# Recognition of a mixed polar and nonpolar site by a nanobody

A surface that mixes hydrocarbon side chains, exposed peptide groups and charged lysines poses a problem of desolvation. Covering hydrocarbon is generally favorable, but polar groups stripped of water need new partners. Here a nanobody meets such a site on a gamma-glutamyl-gamma-aminobutyrate hydrolase family protein from Bacillota. All structures and binding outcomes are computer predictions, with nothing measured.

Target sequence: MKCAGIIGRLEDFEDQKKWFVNASYVKAIEALGWSIYPIVSNTSLIHALTICDCLIIPGGYDVQGYYVQEEKRAECTYYASMMDHFDFIVLDAFVKQKKPILGICRGIQIINLYFHGSLLTHMNEKTHAKNHMHSIYFASGSVLTQLYQTPCIVNSYHHQVIGKLGDDLQSLGYSEEMYVEAIAHKKLPILGVQWHPEKMDDDQILPYFFDILCA

Starting nanobody: QVQLVESGGGSVQAGGSLRLSCVASGDDIRKYIMGWFRQAPGKEREGVAALLPRLDSTYYADSVKGRFTVSLDNAKNTVYLQMNSLKPEDTALYYCAANGVYQGGFLDPDDYDYWGQGTQVTVSA

Co-folded model of the target and the binder:
């Protein structure tokens, strides 16, 4: 059975820490004939490296330590450094195994930082605020132009955007403001998108990743 | 790993046609994005056409759209580039290339890991 590792997210709930995976990822991935394996610890990572065929880095809280503290949400501060560190540990392990990797929302940002890129705070852009839709223009000659007509309308859930692209990464698409919204590694099967394909009815990113990059 | 051998180059007068072939061995050509590139004297290598078998699609540079057609013969593990209405500007060394990662820019030579030796096309006025 094909198995996708997915990094769990950590949240405080009523004085307890809980690891979770949003149900939208489970539903979308299982609809493609894949099982999921939550990665929530070093021991689950060790096992995941033996049984998982690919890695999903899901969305989450803003990446800390790379931005001015403009976010005033307490929940962002509670989890940032621990989740940043764990995401990088898991990402590094899967990169070294040369397994396919998909970064979603926060996940594209983690991938970019791993390859020595940077992030910017996108504090005042209403089109990138929660519950807004915006247009994506795919880079000419990118494989994504074969999956979608351009411009593509996607959901928006982020305050941070990619600044400098990391080493060996290339942009596959841009927002109207020319912020990078999709990336690929030039040599490894690593894909990142800034939007949430797992929440879109006519998504083509997940089928492309699972059926083409993971094949 | 895949190995690629081009053939079918030659000299032709403007307005003429040529058909280039790229025979693959060592692996199934359908696993790859297959690209055709060309390099004119004193110019950088540029992407001409791409075939994406797993997405059932093709792509062409603007300079050749409507004149060139890329196709695949699965039985012969071969990609063709049919070149019609040739112009002197099409004179170049033509390369076949394969991209096994199946992502990135499919007209960018840096995304391709496997290359043929090239076949010369000369179009006289």

Numbering runs sequentially along each chain, without an antibody scheme; every residue numbered 139 or above belongs to the target. At the start, the nanobody's CDR2 loop touches target Gln146 and Ile212, while its CDR3 loop spans Gly141 to Val143, Gln170, Ala184 to Ile190 and the helix bearing Tyr208 and Leu213. Each mutant is made from, and compared with, the best design so far, called the working design.

## Arg54Asn and Phe106Ile

With Arg54Asn and Phe106Ile, the mutant ranks far lower. Arg54 lies against target Ile212 and hydrogen-bonds to its backbone, while Phe106 covers Gly141 to Val143 and Gln146. The mutant cannot be placed reliably on the target, and neither replacement can be blamed alone.

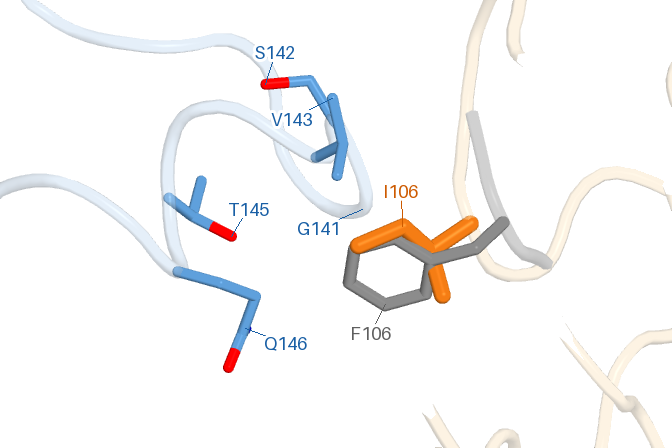
Phe106Ile overlaid on the earlier pose, with the old side chain gray, the new one orange and target residues, including Val143 and Gln146, blue. Each close-up shows one of several predicted models, with close polar atoms joined by dashes; only those that persist from model to model count as bonds in the text.

## Gln103Leu

Gln103Leu is predicted to impair binding severely. The glutamine sits among target Ala184, Pro189 and Leu213, hydrogen-bonding to the backbone of His185, Leu188 and Ile190. A leucine side chain cannot make these bonds, which may explain why no dependable complex emerges in this background.

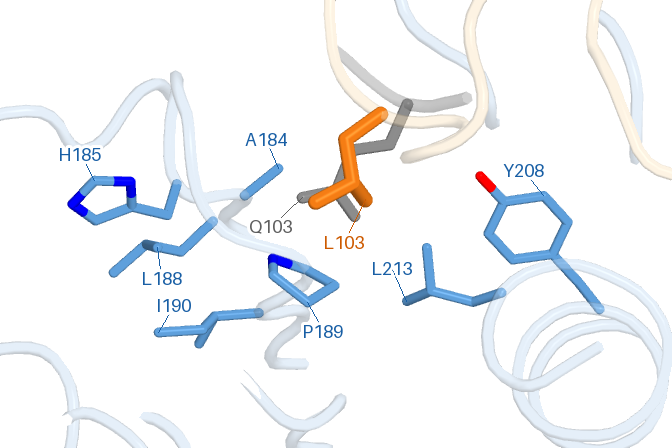
Gln103Leu near target His185, Leu188 and Ile190.

## Gln103Ala and Phe106Lys

Pairing Gln103Ala with Phe106Lys sends computed binding far down. Alanine lacks the glutamine's amide and reach, and lysine puts a charge where a ring covers target Val143. Either could be costly, but the bound arrangement is too uncertain to tell.

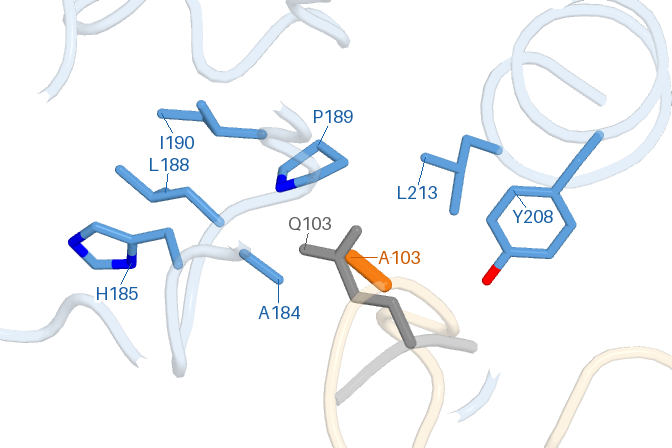
Gln103Ala near target Ala184, Pro189 and Leu213.

## Tyr59Val

The predicted effect of Tyr59Val, in CDR2, is strongly negative. The tyrosine only grazes target Ser140, Gly141 and Gln146, and the mutant has no trustworthy placement. Such light contacts do not explain so large a loss.

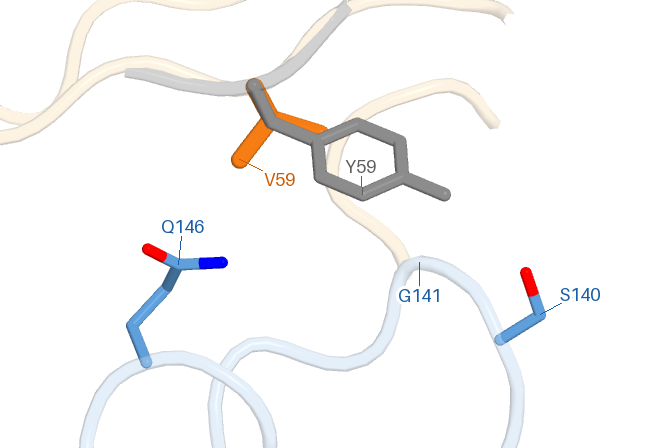
Tyr59Val overlaid on the earlier pose, beside target Ser140, Gly141 and Gln146.

## Phe106His, Asp111Glu and Tyr112Lys

The mutant carrying Phe106His, Asp111Glu and Tyr112Lys ranks far lower. It makes the ring over target Val143 more polar, lengthens the acid bonded to Gln170, and adds positive charge at a position near Lys187. With no reliable complex, the cause stays open. The starting nanobody remains the working design.

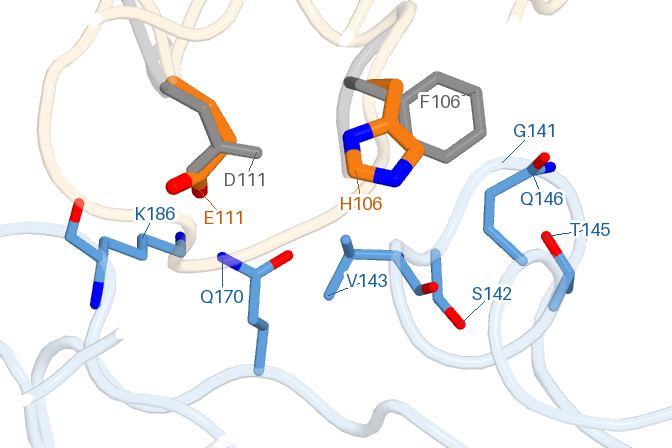
Phe106His and Asp111Glu overlaid on the earlier pose, with target Val143, Gln170 and Lys186.

## Gly105Leu

Gly105Leu, in CDR3, is predicted to improve binding greatly. Glycine offers a backbone hydrogen bond to target Gln170; leucine instead rests against Ser142 and Gln170, probably filling vacant space. Elsewhere, binder Tyr59 gains a hydrogen bond to the Gly141 backbone and Asp110 a salt bridge to Lys186, although Leu55 leaves Ile212. This mutant becomes the working design.

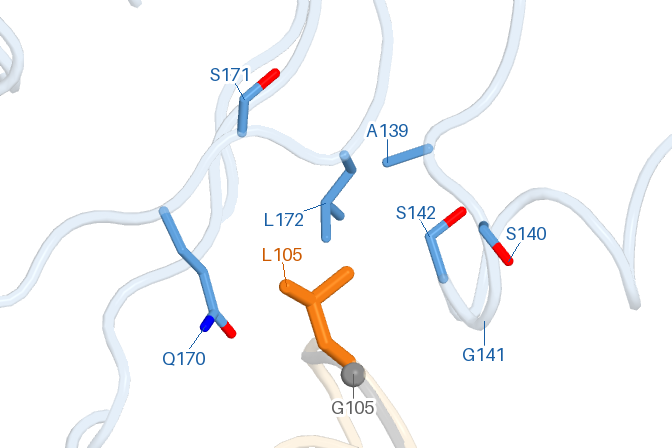
Gly105Leu near target Ser142, Gln170 and Leu172.

## Asp110Glu

Asp110Glu leaves computed binding essentially unchanged. Either acid pairs with target Lys186 and bonds through its backbone to Lys187, so the flexible lysine seems to accommodate the extra methylene. The aspartate stays.

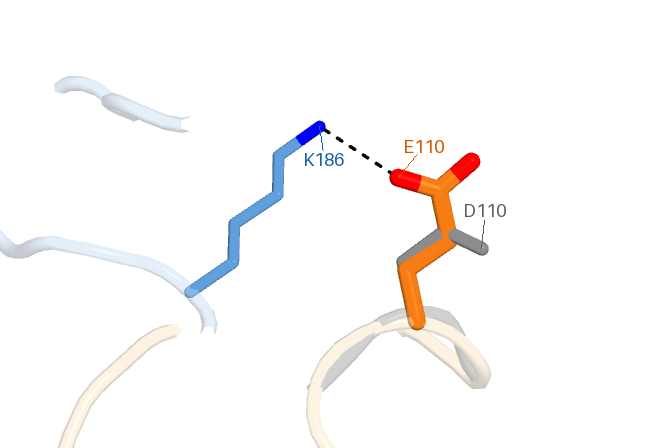
Asp110Glu beside target Lys186.

## Asn99Arg and Tyr102Pro

Together, Asn99Arg and Tyr102Pro have a roughly neutral predicted effect. Arginine brushes target Gln170 and Lys186, where asparagine has no lasting contact. Proline preserves the backbone bond to Tyr208 and the contact with Ile212, and adds Leu213. Binder Asp110 loses its salt bridge, so gains and losses may cancel. Neither replacement is kept.

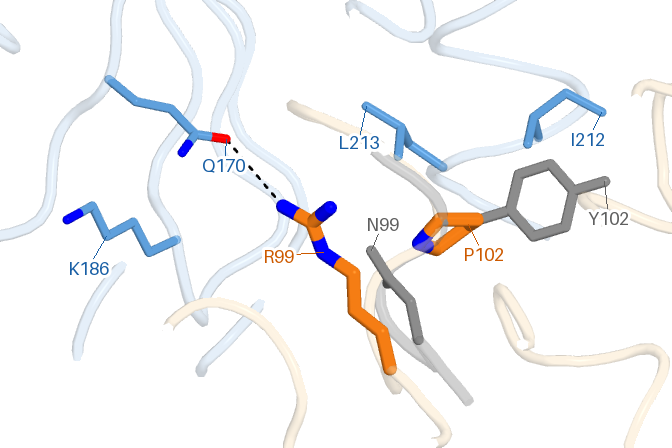
Tyr102Pro and Asn99Arg with target Gln170, Lys186, Ile212 and Leu213.

## Val101Asp

Computed binding goes down sharply with Val101Asp. Valine leans on target Lys187 and Pro189, whereas aspartate makes only glancing contacts and no salt bridge, despite the nearby lysines. Binder Asp110 also loses its bonds to both. Nonpolar packing appears to matter more here than complementary charge.

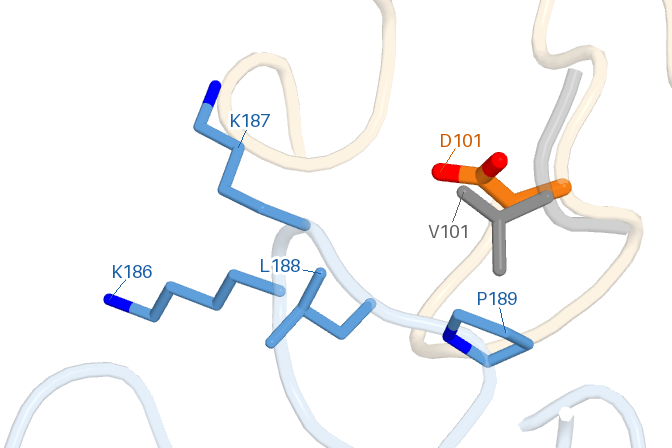
Val101Asp beside target Lys186 to Pro189.

## Asn99Arg, Gly100Ala and Phe106Leu

Combining Asn99Arg, Gly100Ala and Phe106Leu gives a mutant that ranks higher. Arg99 adds a hydrogen bond to the backbone of target Lys186, while Ala100, like the glycine, has no persistent contact. Leu106 retains the backbone bond to Gly141 and most of the ring's packing. Credit cannot be divided, and all three enter the working design.

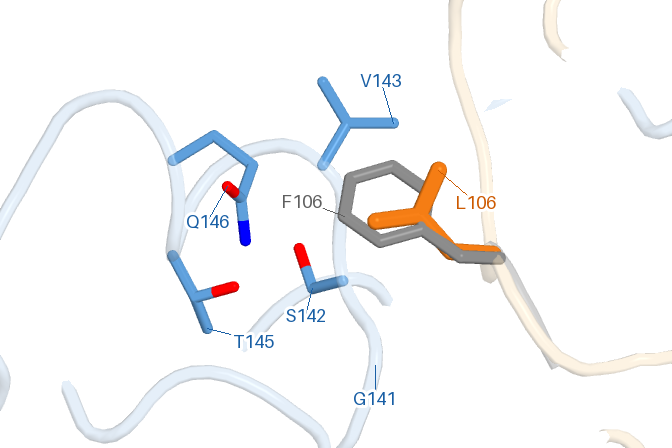
Phe106Leu near target Gly141, Val143 and Gln146.

## Tyr102Arg

Tyr102Arg has a large negative predicted effect. Tyrosine lies on target Ile212 and bonds through its backbone to Tyr208; the arginine mutant finds no convincing position. Since proline is tolerated in an earlier pair, charge beside this nonpolar helix face is a likelier cause than loss of the ring.

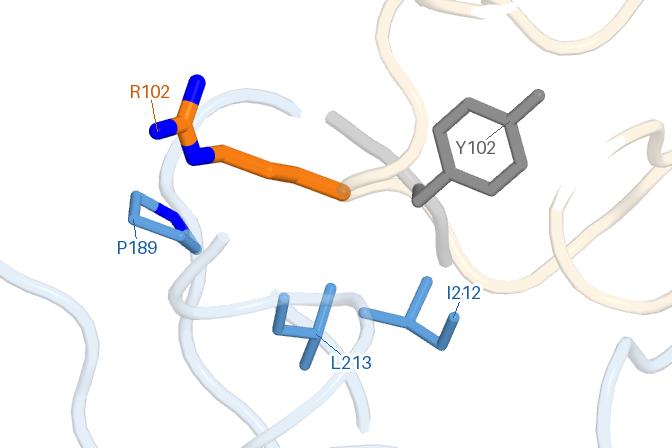
Tyr102Arg near target Pro189, Ile212 and Leu213.

## Leu105Phe and Leu106Asn

Leu105Phe with Leu106Asn is predicted to impair binding greatly. Phenylalanine reaches target Ala139 and Leu172 but gives up the backbone bond to Gln170. Asparagine exchanges packing against Val143 and Gln146 for hydrogen bonds to the backbone of Gly141 and Ser142. Binder Tyr59 and Arg99 also lose hydrogen bonds, suggesting that the pair disturbs the wider fit.

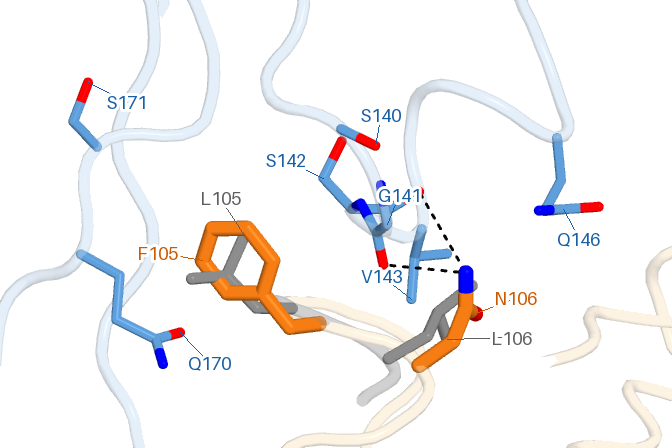
Leu105Phe and Leu106Asn with target Gly141, Ser142, Val143 and Gln170.

## Gln103Leu and Asp111Ile

With Gln103Leu and Asp111Ile, computed binding goes up, and both are carried forward. Leu103 surrenders the amide's hydrogen bonds but extends its packing to target Ile190, Leu191 and Tyr208. Ile111 lies against Lys186, and binder Asp108 takes over the bond to Gln170 from Asp111, while Asp113 loses its salt bridge to Lys187.

Gln103Leu alone ranks far lower in the starting nanobody, so its context matters. Ile111 or the intervening replacements may hold the loop well enough to make the glutamine's bonds dispensable.

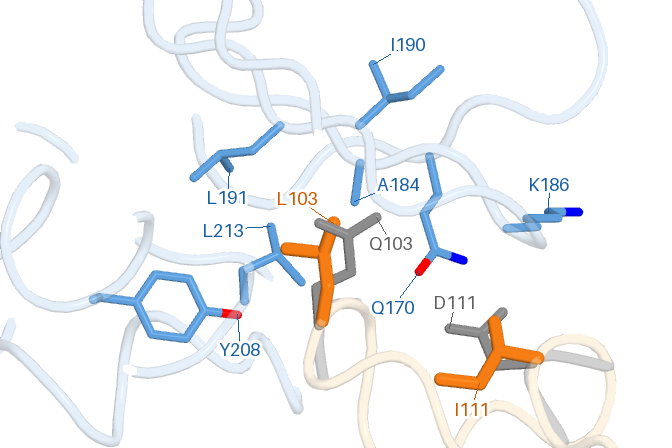
Gln103Leu and Asp111Ile with target Lys186, Ile190, Leu191 and Tyr208.

## Tyr102Leu, Leu103Tyr and Leu105Tyr

The combination of Tyr102Leu, Leu103Tyr and Leu105Tyr ranks far lower. Leu102 keeps its predecessor's contacts. Tyr103 bonds to the target backbone at Leu188 and Ile190 but loses Leu191 and Tyr208, while Tyr105 trades the hydrogen bond with Gln170 for one with the Ser171 backbone. Binder Val101 and Ile111 lose packing too, perhaps because the larger rings displace the loop.

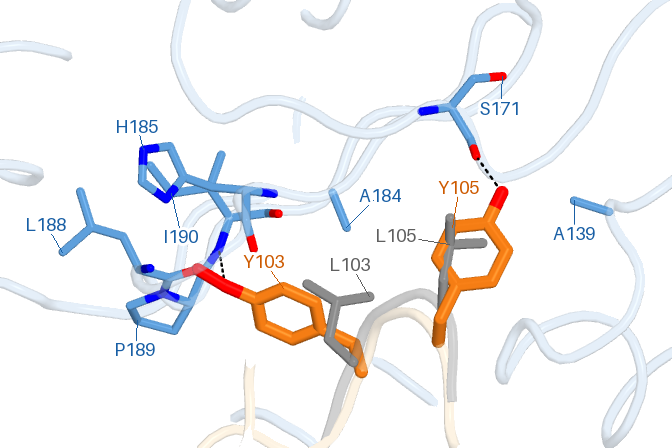
Leu103Tyr and Leu105Tyr with target Ser171, Leu188 and Ile190.

## Leu52Phe and Tyr59Phe

For Leu52Phe and Tyr59Phe, both in CDR2, the predicted effect is negative. Position 52 loses its faint contact with target Val143 and Gln146. Phe59 still covers Gly141 but lacks the hydroxyl that bonds to its backbone, a plausible cost that this pair does not isolate.

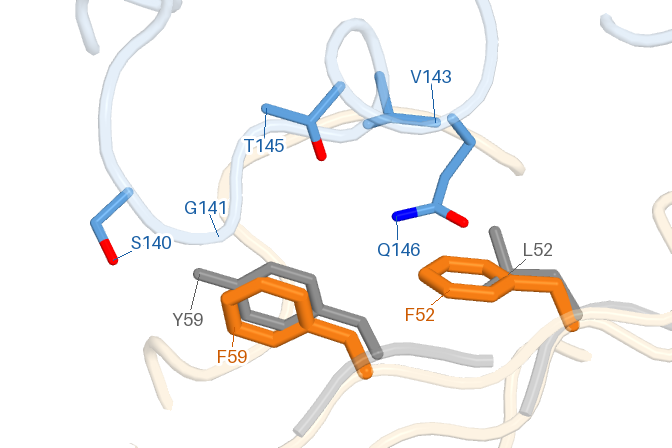
Tyr59Phe and Leu52Phe near target Gly141, Val143 and Gln146.

## Leu103Arg

Leu103Arg drives computed binding steeply down. Arginine hydrogen-bonds to the target backbone from His185 to Leu188, but abandons the leucine's contacts with Ile190, Leu191 and Tyr208. The new bonds probably cannot repay both the lost packing and the desolvation of a charge.

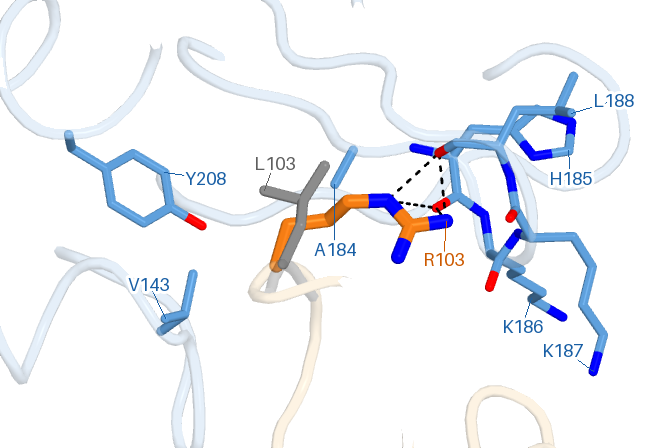
Leu103Arg with target His185 to Leu188 and Tyr208.

## Arg99Gln, Leu106Glu and Asp110Ser

Arg99Gln, Leu106Glu and Asp110Ser are together predicted to impair binding strongly. Gln99 loses the bond to target Lys186, while Ser110 gains a backbone bond to Lys187 in place of the aspartate's now marginal contact. Glu106 hydrogen-bonds to Gln146 but no longer covers Val143. An acid on this patch may be costly, though its share is unknown.

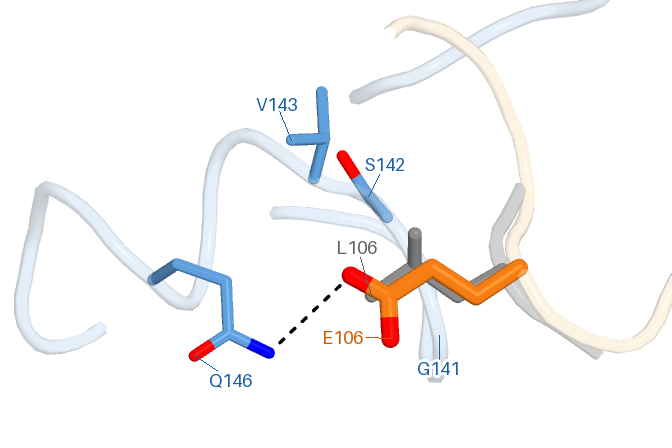
Leu106Glu near target Gly141, Val143 and Gln146.

## What the predictions favor

The best design overall carries Asn99Arg, Gly100Ala, Gln103Leu, Gly105Leu, Phe106Leu and Asp111Ile. It ranks far higher than the start, and its interface is predicted with confidence.

Final nanobody: QVQLVESGGGSVQAGGSLRLSCVASGDDIRKYIMGWFRQAPGKEREGVAALLPRLDSTYYADSVKGRFTVSLDNAKNTVYLQMNSLKPEDTALYYCAARAVYLGLLLDPDIYDYWGQGTQVTVSA

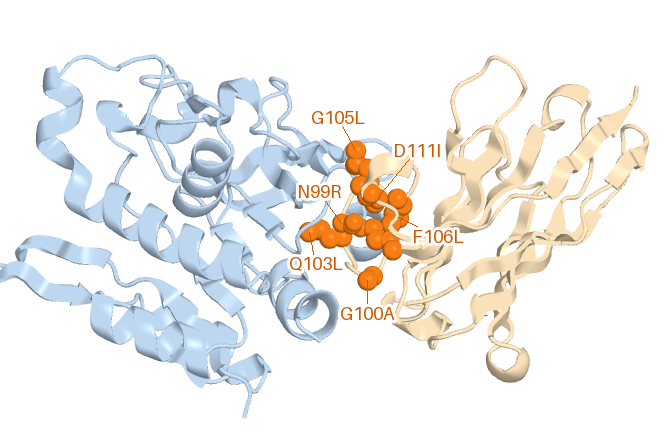
The final complex, with the target pale blue, the nanobody pale orange and side chains that differ from the start as orange spheres.

The predictions favor a CDR3 whose medium-sized nonpolar side chains cover the target while its backbone supplies hydrogen bonds. Binder Val101 meets Pro189, Leu103 occupies the pocket lined by Ile190, Leu191, Tyr208 and Leu213, Leu105 spans Ser142, Gln170 and Leu172, and Leu106 covers Val143. Only Leu105 shows its benefit in isolation; Leu103 is favored only alongside other replacements. The backbone at 102, 104, 105 and 106 bonds to target Tyr208, Val143, Gln170 and Gly141, respectively.

Around this core, the favored design uses Arg54, Tyr59 and Arg99 to hydrogen-bond to the target backbone, and Ile111 to rest against Lys186. The predictions disfavor an acid at 101, arginine at 102 or 103, and valine at 59. Less certainly, because the evidence comes from combined replacements, they also disfavor aromatic rings at 103 and 105 and polar side chains at 106. Extra hydrogen bonds are generally a poor exchange when they cost the core its nonpolar packing.